Client: The target is a MarR family EPS-associated transcriptional regulator, with this sequence: MSRPGTGPSQEIHLQVLRTIEARPDVTQRQLAQELGVSLGKTNYCLRALIDRGWVKANNFKNSNNKAAYTYLLTPKGMEEKAKITMKFLRKKMAEYEQLRAEIEDLGREVKRTHGGEHMTDSRHE

The starting minibinder is: NNDEEEKKEPRIIKILVRISRLQNKQGIASLAGKNGEISDEEAEKIWLKLQEKKNKEYIELLEVIAE

In silico complex, binder last:
Amino acid sequence: MSRPGTGPSQEIHLQVLRTIEARPDVTQRQLAQELGVSLGKTNYCLRALIDRGWVKANNFKNSNNKAAYTYLLTPKGMEEKAKITMKFLRKKMAEYEQLRAEIEDLGREVKRTHGGEHMTDSRHE
Amino acid sequence: NNDEEEKKEPRIIKILVRISRLQNKQGIASLAGKNGEISDEEAEKIWLKLQEKKNKEYIELLEVIAE
């Protein structure tokens, strides 16, 4: 049994929160497509966010007078989204810095190889 | 510097909450236009005004991160 607040579910929760925030009438099928996960996992994630009080489901009628649902972030949900966003921002910035260092290392290796070829052409003084 | 990092995080979270609130309002405005509660033209006007506010918040966010 997994413990609350740990593991990769925060990334999926962030993506769900972002999508419903921008498109409150998104269907679960559309959401699953954007997440790249099953419809069942999408439903589970959405229900978990509702159970936590981060998301609220509301009824409305669309232009065809058919009942539909919207999903809205609560004030608590907005705050928790911001905390998760900050956590992922810090992680992504660290990954970017590591990638930058790797590119710099490769650049130095290319210059050493290129400089070695040029050094065989230079004369000793 | 740990003190500078500690001060940045609460500022970033506040900006992110403001962006989230604006984005939620944009979604509501778009839905209201889609549902016929307001005209498409009125929904777009509201959405664009909120987008302008969001853009200012994003600029502030990037400035704080770059500090």
């Amino acid at each position: 049994m997994s413990r609350p607040g740990t593991g990769p579910s925060q990334e999926i929760h962030l993506q769900v929160l972002r999508t419903i925030e921008a498109r409150p009438d998104v269907t679960q099928r559309q959401l699953a497509q954007e997440l790249g996960v099953s419809l069942g996992k999408t439903n589970y994630c959405l229900r978990a966010l509702i159970d936590r009080g981060w998301v609220k489901a509301n009824n409305f009628k669309n232009s065809n007078n058919k009942a539909a649902y919207t999903y809205l972030l609560t004030p608590k949900g907005m705050e928790e989204k911001a905390k998760i966003t900050m956590k992922f921002l810090r992680k992504k910035m660290a990954e970017y810095e590591q990638l930058r260092a790797e590119i710099e290392d490769l650049g130095r290796e290319v210059k050493r190889t290129h400089g070695g070829e040029h050094m065989t052409d230079s004369r000793h003084e | 510097n740990n003190d500078e990092e500690e001060k940045k995080e609460p500022r970033i979270i506040k900006i992110l909450v403001r962006i989230s609130r604006l984005q939620n309002k944009q979604g509501i405005a778009s839905l209201a236009g889609k549902n016929g509660e307001i005209s498409d033209e009125e929904a777009e006007k509201i959405w664009l005004k909120l987008q302008e506010k969001k853009n200012k918040e994003y600029i502030e966010l990037l400035e704080v991160i770059a500090e």

Consultant: All structures and binding outcomes here are computed, not measured.

Client: What does N2L+E5I+N35K do to the binder in the first round?

Consultant: Predicted affinity increases, so this becomes the incumbent. On the binder's first helix, N2 and E5 have no lasting target contacts, whereas L2 lies against the target's R90, M93 and A94, and I5 against M86 and M93. K35 meets target F60, as N35 does. The added hydrophobic contact probably helps, though no mutation is isolated.

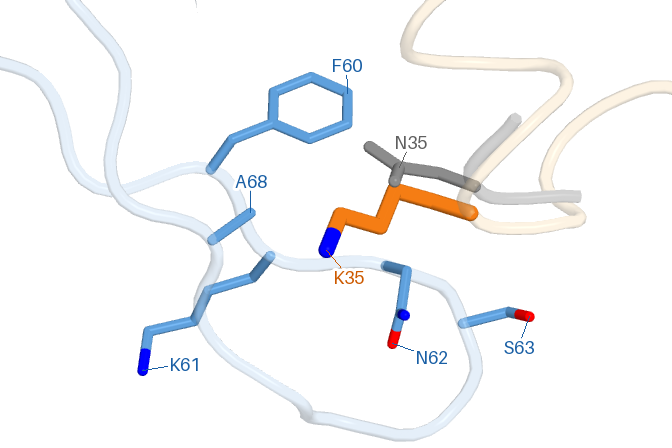
N35K near target F60, K61 and N62, with the old side chain gray, the new one orange and target residues blue. Throughout, dashed lines are the polar contacts of just the one model drawn; a bond that most other predictions lack is treated as absent in the text.

Client: How about I12K+R21N+E37D?

Consultant: That is expected to hurt badly. K12 still meets target M86 and N21 still meets M78, while loop position 37 stays unengaged. Binder L2 and I5 lose target M93, although I13 gains contacts. Putting a charge against hydrophobic M86 is a plausible cause, but the mutations come together.

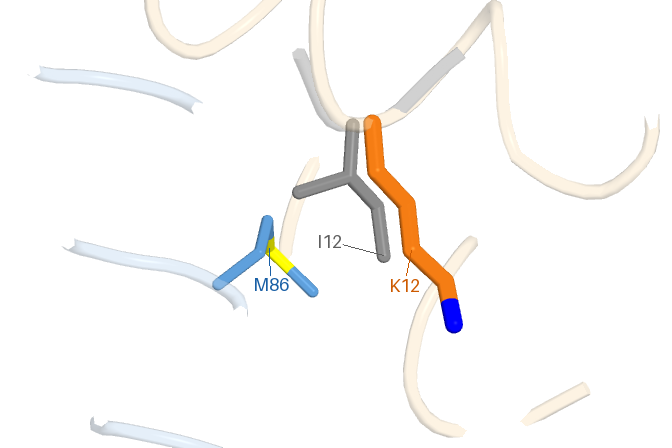
I12K beside target M86.

Client: And E37D alone?

Consultant: Predicted affinity is essentially unchanged. Neither acid holds a target contact from this loop, which points to the other mutations for the previous loss. The incumbent stays.

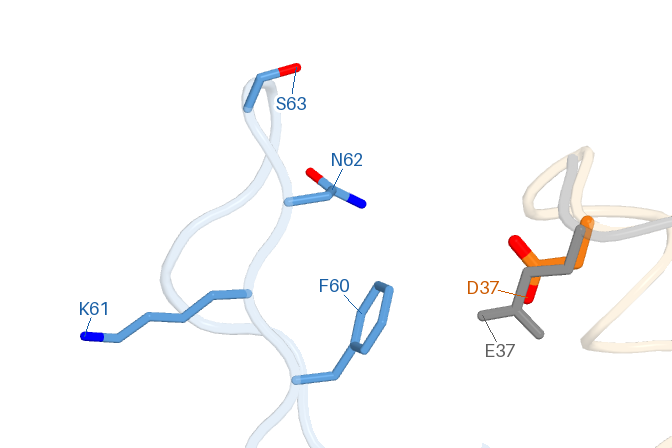
E37D with target F60, K61, N62 and S63.

Client: What if the charge is reversed, with E37K?

Consultant: Again, no real change is predicted. Lysine finds no steady partner either, so charge seems unimportant here. Elsewhere, binder I13 gains target A82 and K83 while L2 loses M93.

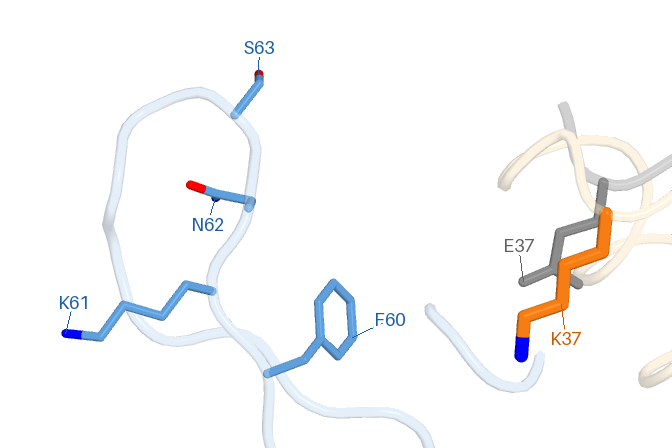
E37K with target F60, K61, N62 and S63.

Client: What happens with E9M+L16S+S20R?

Consultant: Predicted affinity drops sharply, and the binder has no reliable placement. In the incumbent, E9 touches target M86 and forms a salt bridge with R90, L16 rests against A82 and T85, and S20 hydrogen-bonds to E21 beside M78. Removing a charge, shrinking a hydrophobic residue or enlarging a small one could each be responsible.

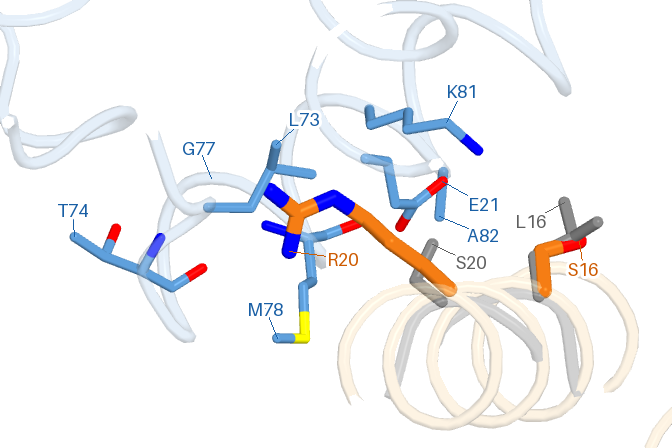
S20R and L16S laid onto the earlier design's pose, with target residues including E21, M78, K81 and A82.

Client: What about just L16I?

Consultant: It is expected to hurt a great deal. Isoleucine touches the same target residues, A82 and T85, so the contacts don't explain the loss. Perhaps branching next to the backbone suits this spot, or the helix, less well than leucine's shape.

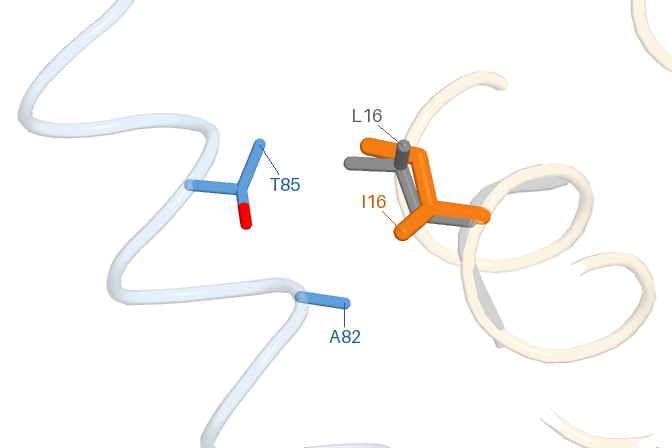
L16I beside target A82 and T85.

Client: How does V17D+Q23R+L31R fare?

Consultant: Predicted affinity falls steeply, leaving the binding arrangement uncertain. In the incumbent, V17 grazes target M78, E79 and A82, Q23 hydrogen-bonds to E21, and L31 lies against D25, F60 and T70. All become charged at once, so this round can't assign blame.

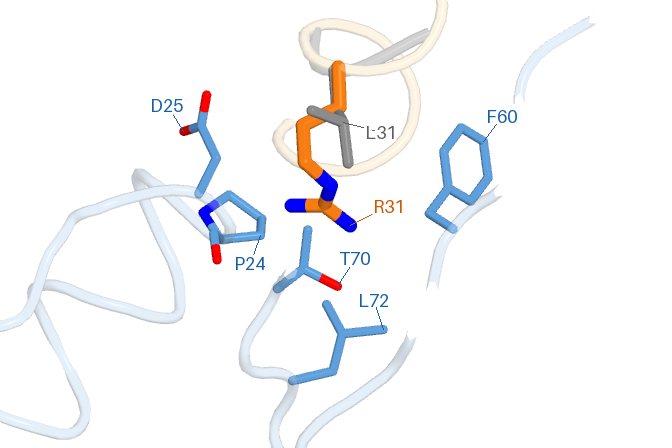
L31R laid onto the earlier design's pose, with target P24, D25, F60, T70 and L72.

Client: And I5F+R21W+K35V?

Consultant: Predicted affinity holds about level, so the incumbent remains. F5 keeps target M86 and M93 and adds L89 and R90, W21 adds P75 to M78, and V35 keeps F60. Binder E6 gains a salt bridge with R90, but L2 loses M93 and L31 loses T70. Extra contacts need not mean a better design.

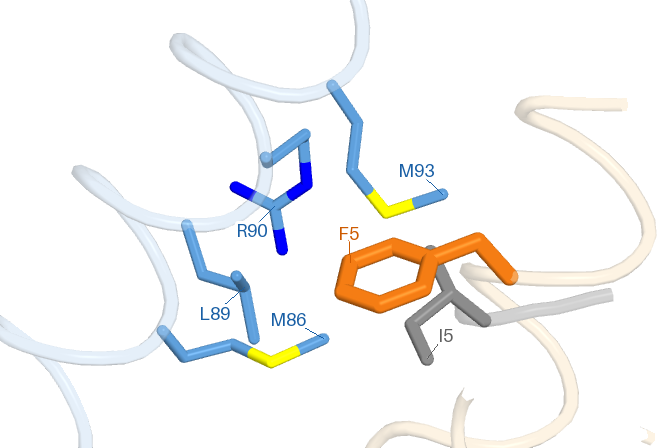
I5F among target M86, L89, R90 and M93.

Client: What does R21F do by itself?

Consultant: It is expected to neither help nor hurt. Phenylalanine leans on target M78 just as arginine does, suggesting that an aromatic ring serves as well as arginine's long stem and that the charge is dispensable.

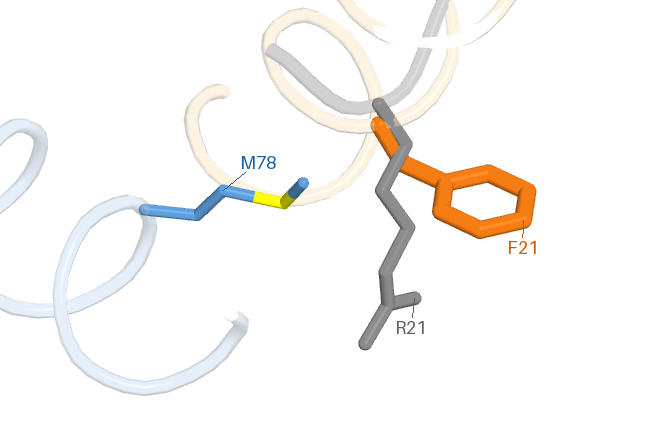
R21F beside target M78.

Client: How about S20K?

Consultant: A large decrease in affinity is predicted, with no dependable docking. Serine fits against target M78 and hydrogen-bonds to E21. Lysine might seem a good partner for that acid, but it is probably too long, and target K81 is nearby. Arginine may have had the same difficulty earlier.

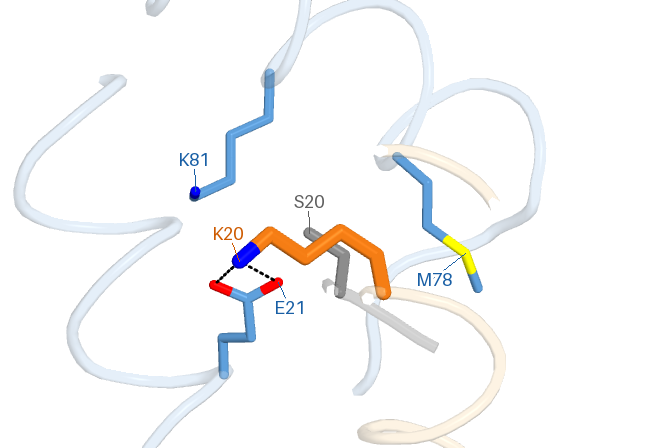
S20K with target E21, M78 and K81.

Client: What comes of L2Y+I13F+L31Q?

Consultant: This is expected to hurt severely, and the complex can't be modelled with confidence. Tyrosine replaces the leucine against target R90, M93 and A94, phenylalanine enlarges a residue that skims A82 and K83, and glutamine puts a polar group where L31 meets F60. Crowding or lost hydrophobic contact could be at fault.

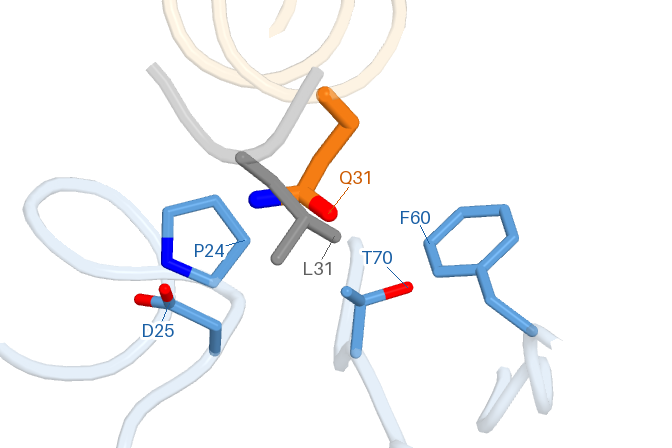
L31Q with target P24, D25, F60 and T70.

Client: And V17D on its own?

Consultant: Predicted affinity decreases greatly. Like valine, aspartate only brushes target M78, E79 and A82, while binder L2 loses M93 and A94. An acid beside E79, perhaps partly shielded from water, is likely unfavorable. A lightly touching position can still matter.

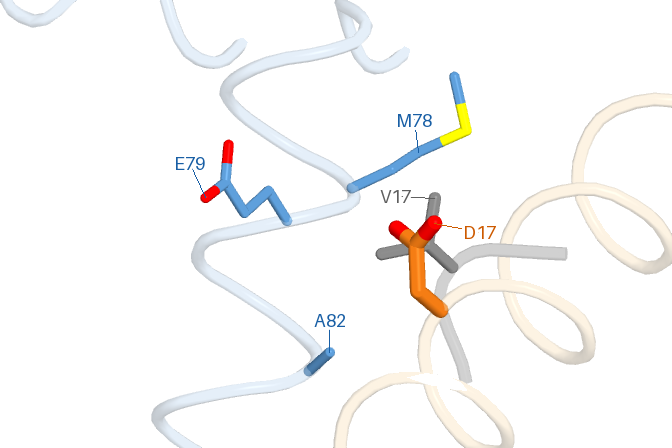
V17D near target M78, E79 and A82.

Client: What about G27V?

Consultant: Predicted affinity hardly moves, and the incumbent stands. Glycine makes only glancing contact with target E21, A22 and P24, whereas valine settles against P24 and L72. However, binder K34 loses its salt bridge with target D25, which may offset the gain.

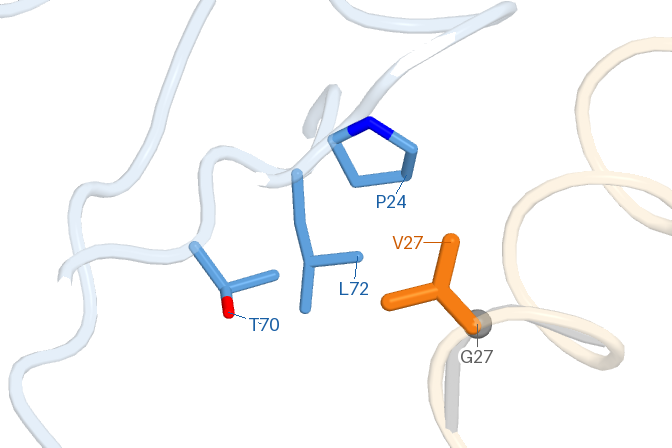
G27V, with the old binder laid onto the new pose, near target P24, T70 and L72.

Client: How does L31R do alone?

Consultant: It is expected to hurt heavily. Arginine still reaches target F60 and T70, but loses leucine's contact with D25 rather than pairing with that acid. Binder K35 also loses F60. The patch seems to prefer a compact hydrophobic residue, consistent with both earlier rounds that replace L31.

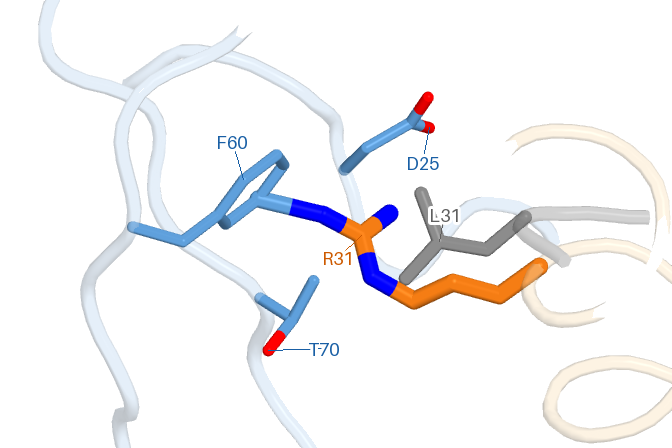
L31R with target D25, F60 and T70.

Client: And Q23E?

Consultant: The prediction is for about the same affinity. Glutamate gives up the hydrogen bond to target E21 and sits close to its like charge, but forms a salt bridge with target K81. These effects may cancel.

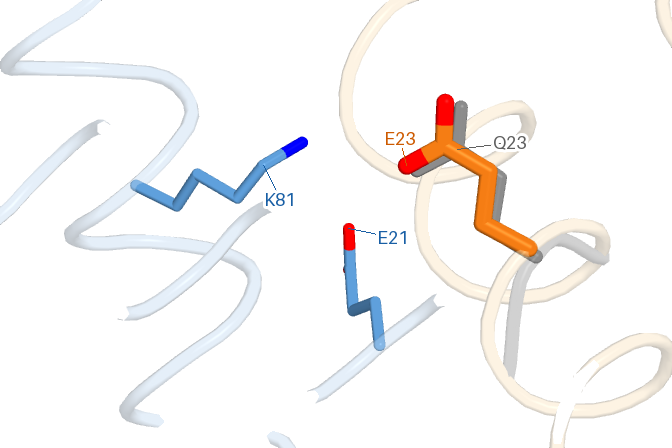
Q23E with target E21 and K81.

Client: What does V64T do?

Consultant: It leaves predicted affinity roughly where it is. Neither valine nor the similarly shaped, more polar threonine keeps a target contact from this spot on the binder's second helix.

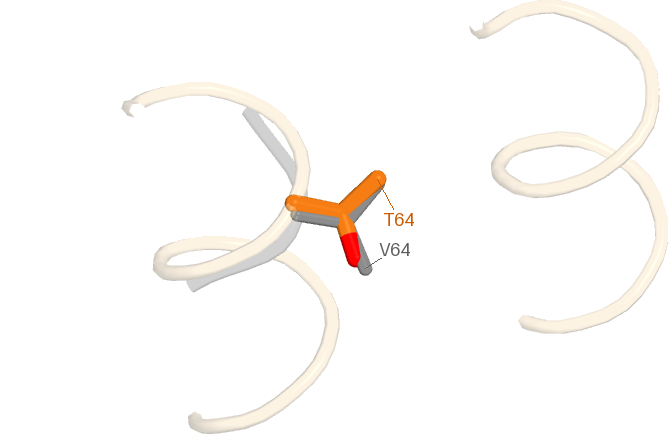
V64T, with no target residue close enough to be drawn.

Client: How about Q23G?

Consultant: Predicted affinity increases, making this the new incumbent. Glycine loses the hydrogen bond to target E21 and scarcely reaches it, while binder I5 gains target L89. The contacts don't fully explain the improvement. Removing the side chain may let the helix settle more comfortably.

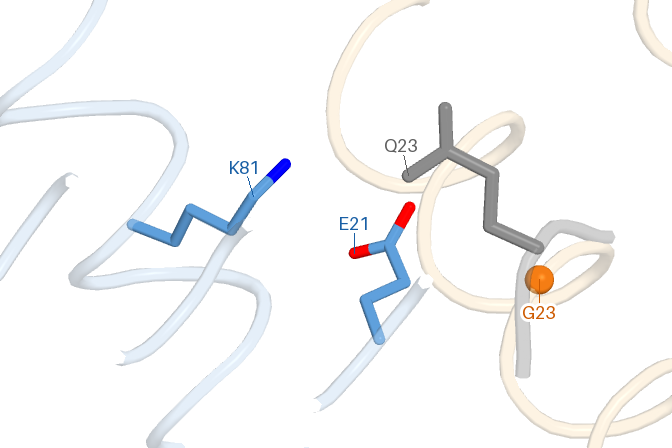
Q23G near target E21 and K81.

Client: And S20T on that background?

Consultant: It is expected to help, and it is carried forward. Serine now hydrogen-bonds to target E21 and K81 and touches M78. Threonine loses the E21 bond but keeps the rest and also nestles against K81. Binder I28 gains target L72 and L31 gains D25, while I5 loses L89. An added methyl group plausibly fills space that cannot take lysine or arginine.

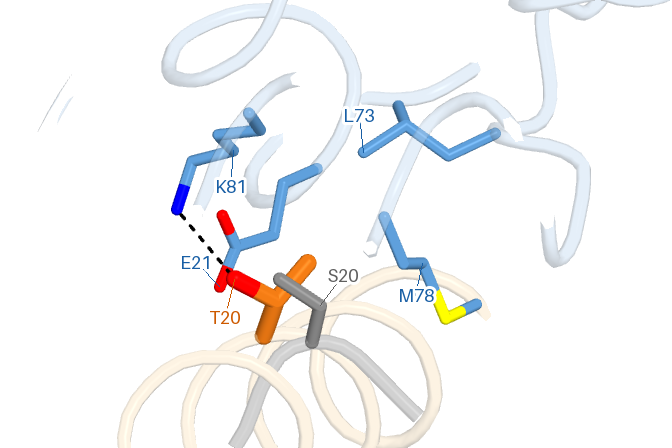
S20T with target E21, L73, M78 and K81.

Client: Which design is best overall?

Consultant: The one carrying N2L+E5I+S20T+Q23G+N35K. Its predicted affinity is far higher than the starting design's, and its interface is modelled with confidence. Its sequence is: NLDEIEKKEPRIIKILVRITRLGNKQGIASLAGKKGEISDEEAEKIWLKLQEKKNKEYIELLEVIAE

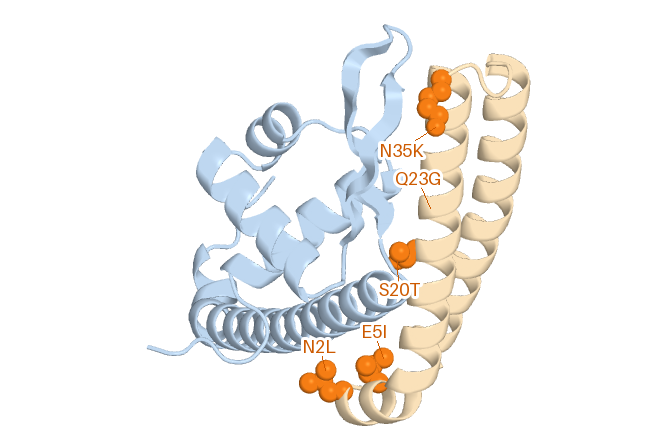
The whole final complex, with the target pale blue, the binder pale orange and side chains that differ from the start as orange spheres.

Client: So what does this target want from a binder?

Consultant: The predictions favor a largely hydrophobic helical face along the target helix running from M78 to A94. Binder L2 and I5, introduced together, meet A94 and M93. I12 and I13 cover M86, L16 fits against A82 and T85, and I65 reaches L89 from the second helix. Further along the first helix, binder R21 and N24 touch M78, while I28, L31 and K35 meet the target's strand residues L72, T70 and F60.

The modelled salt bridges join binder E9 to target R90 and binder K34 to target D25, though neither is tested in isolation. Near target K81 and E21, small residues are favored: threonine at binder position 20, with its hydrogen bond, and glycine at 23. Positions 21, 37 and 64 tolerate the single mutations tried.

The predictions argue against isoleucine at 16, aspartate at 17, a long basic residue at 20 and arginine at 31. Lysine at 12 is also suspect, though it appears only in combination.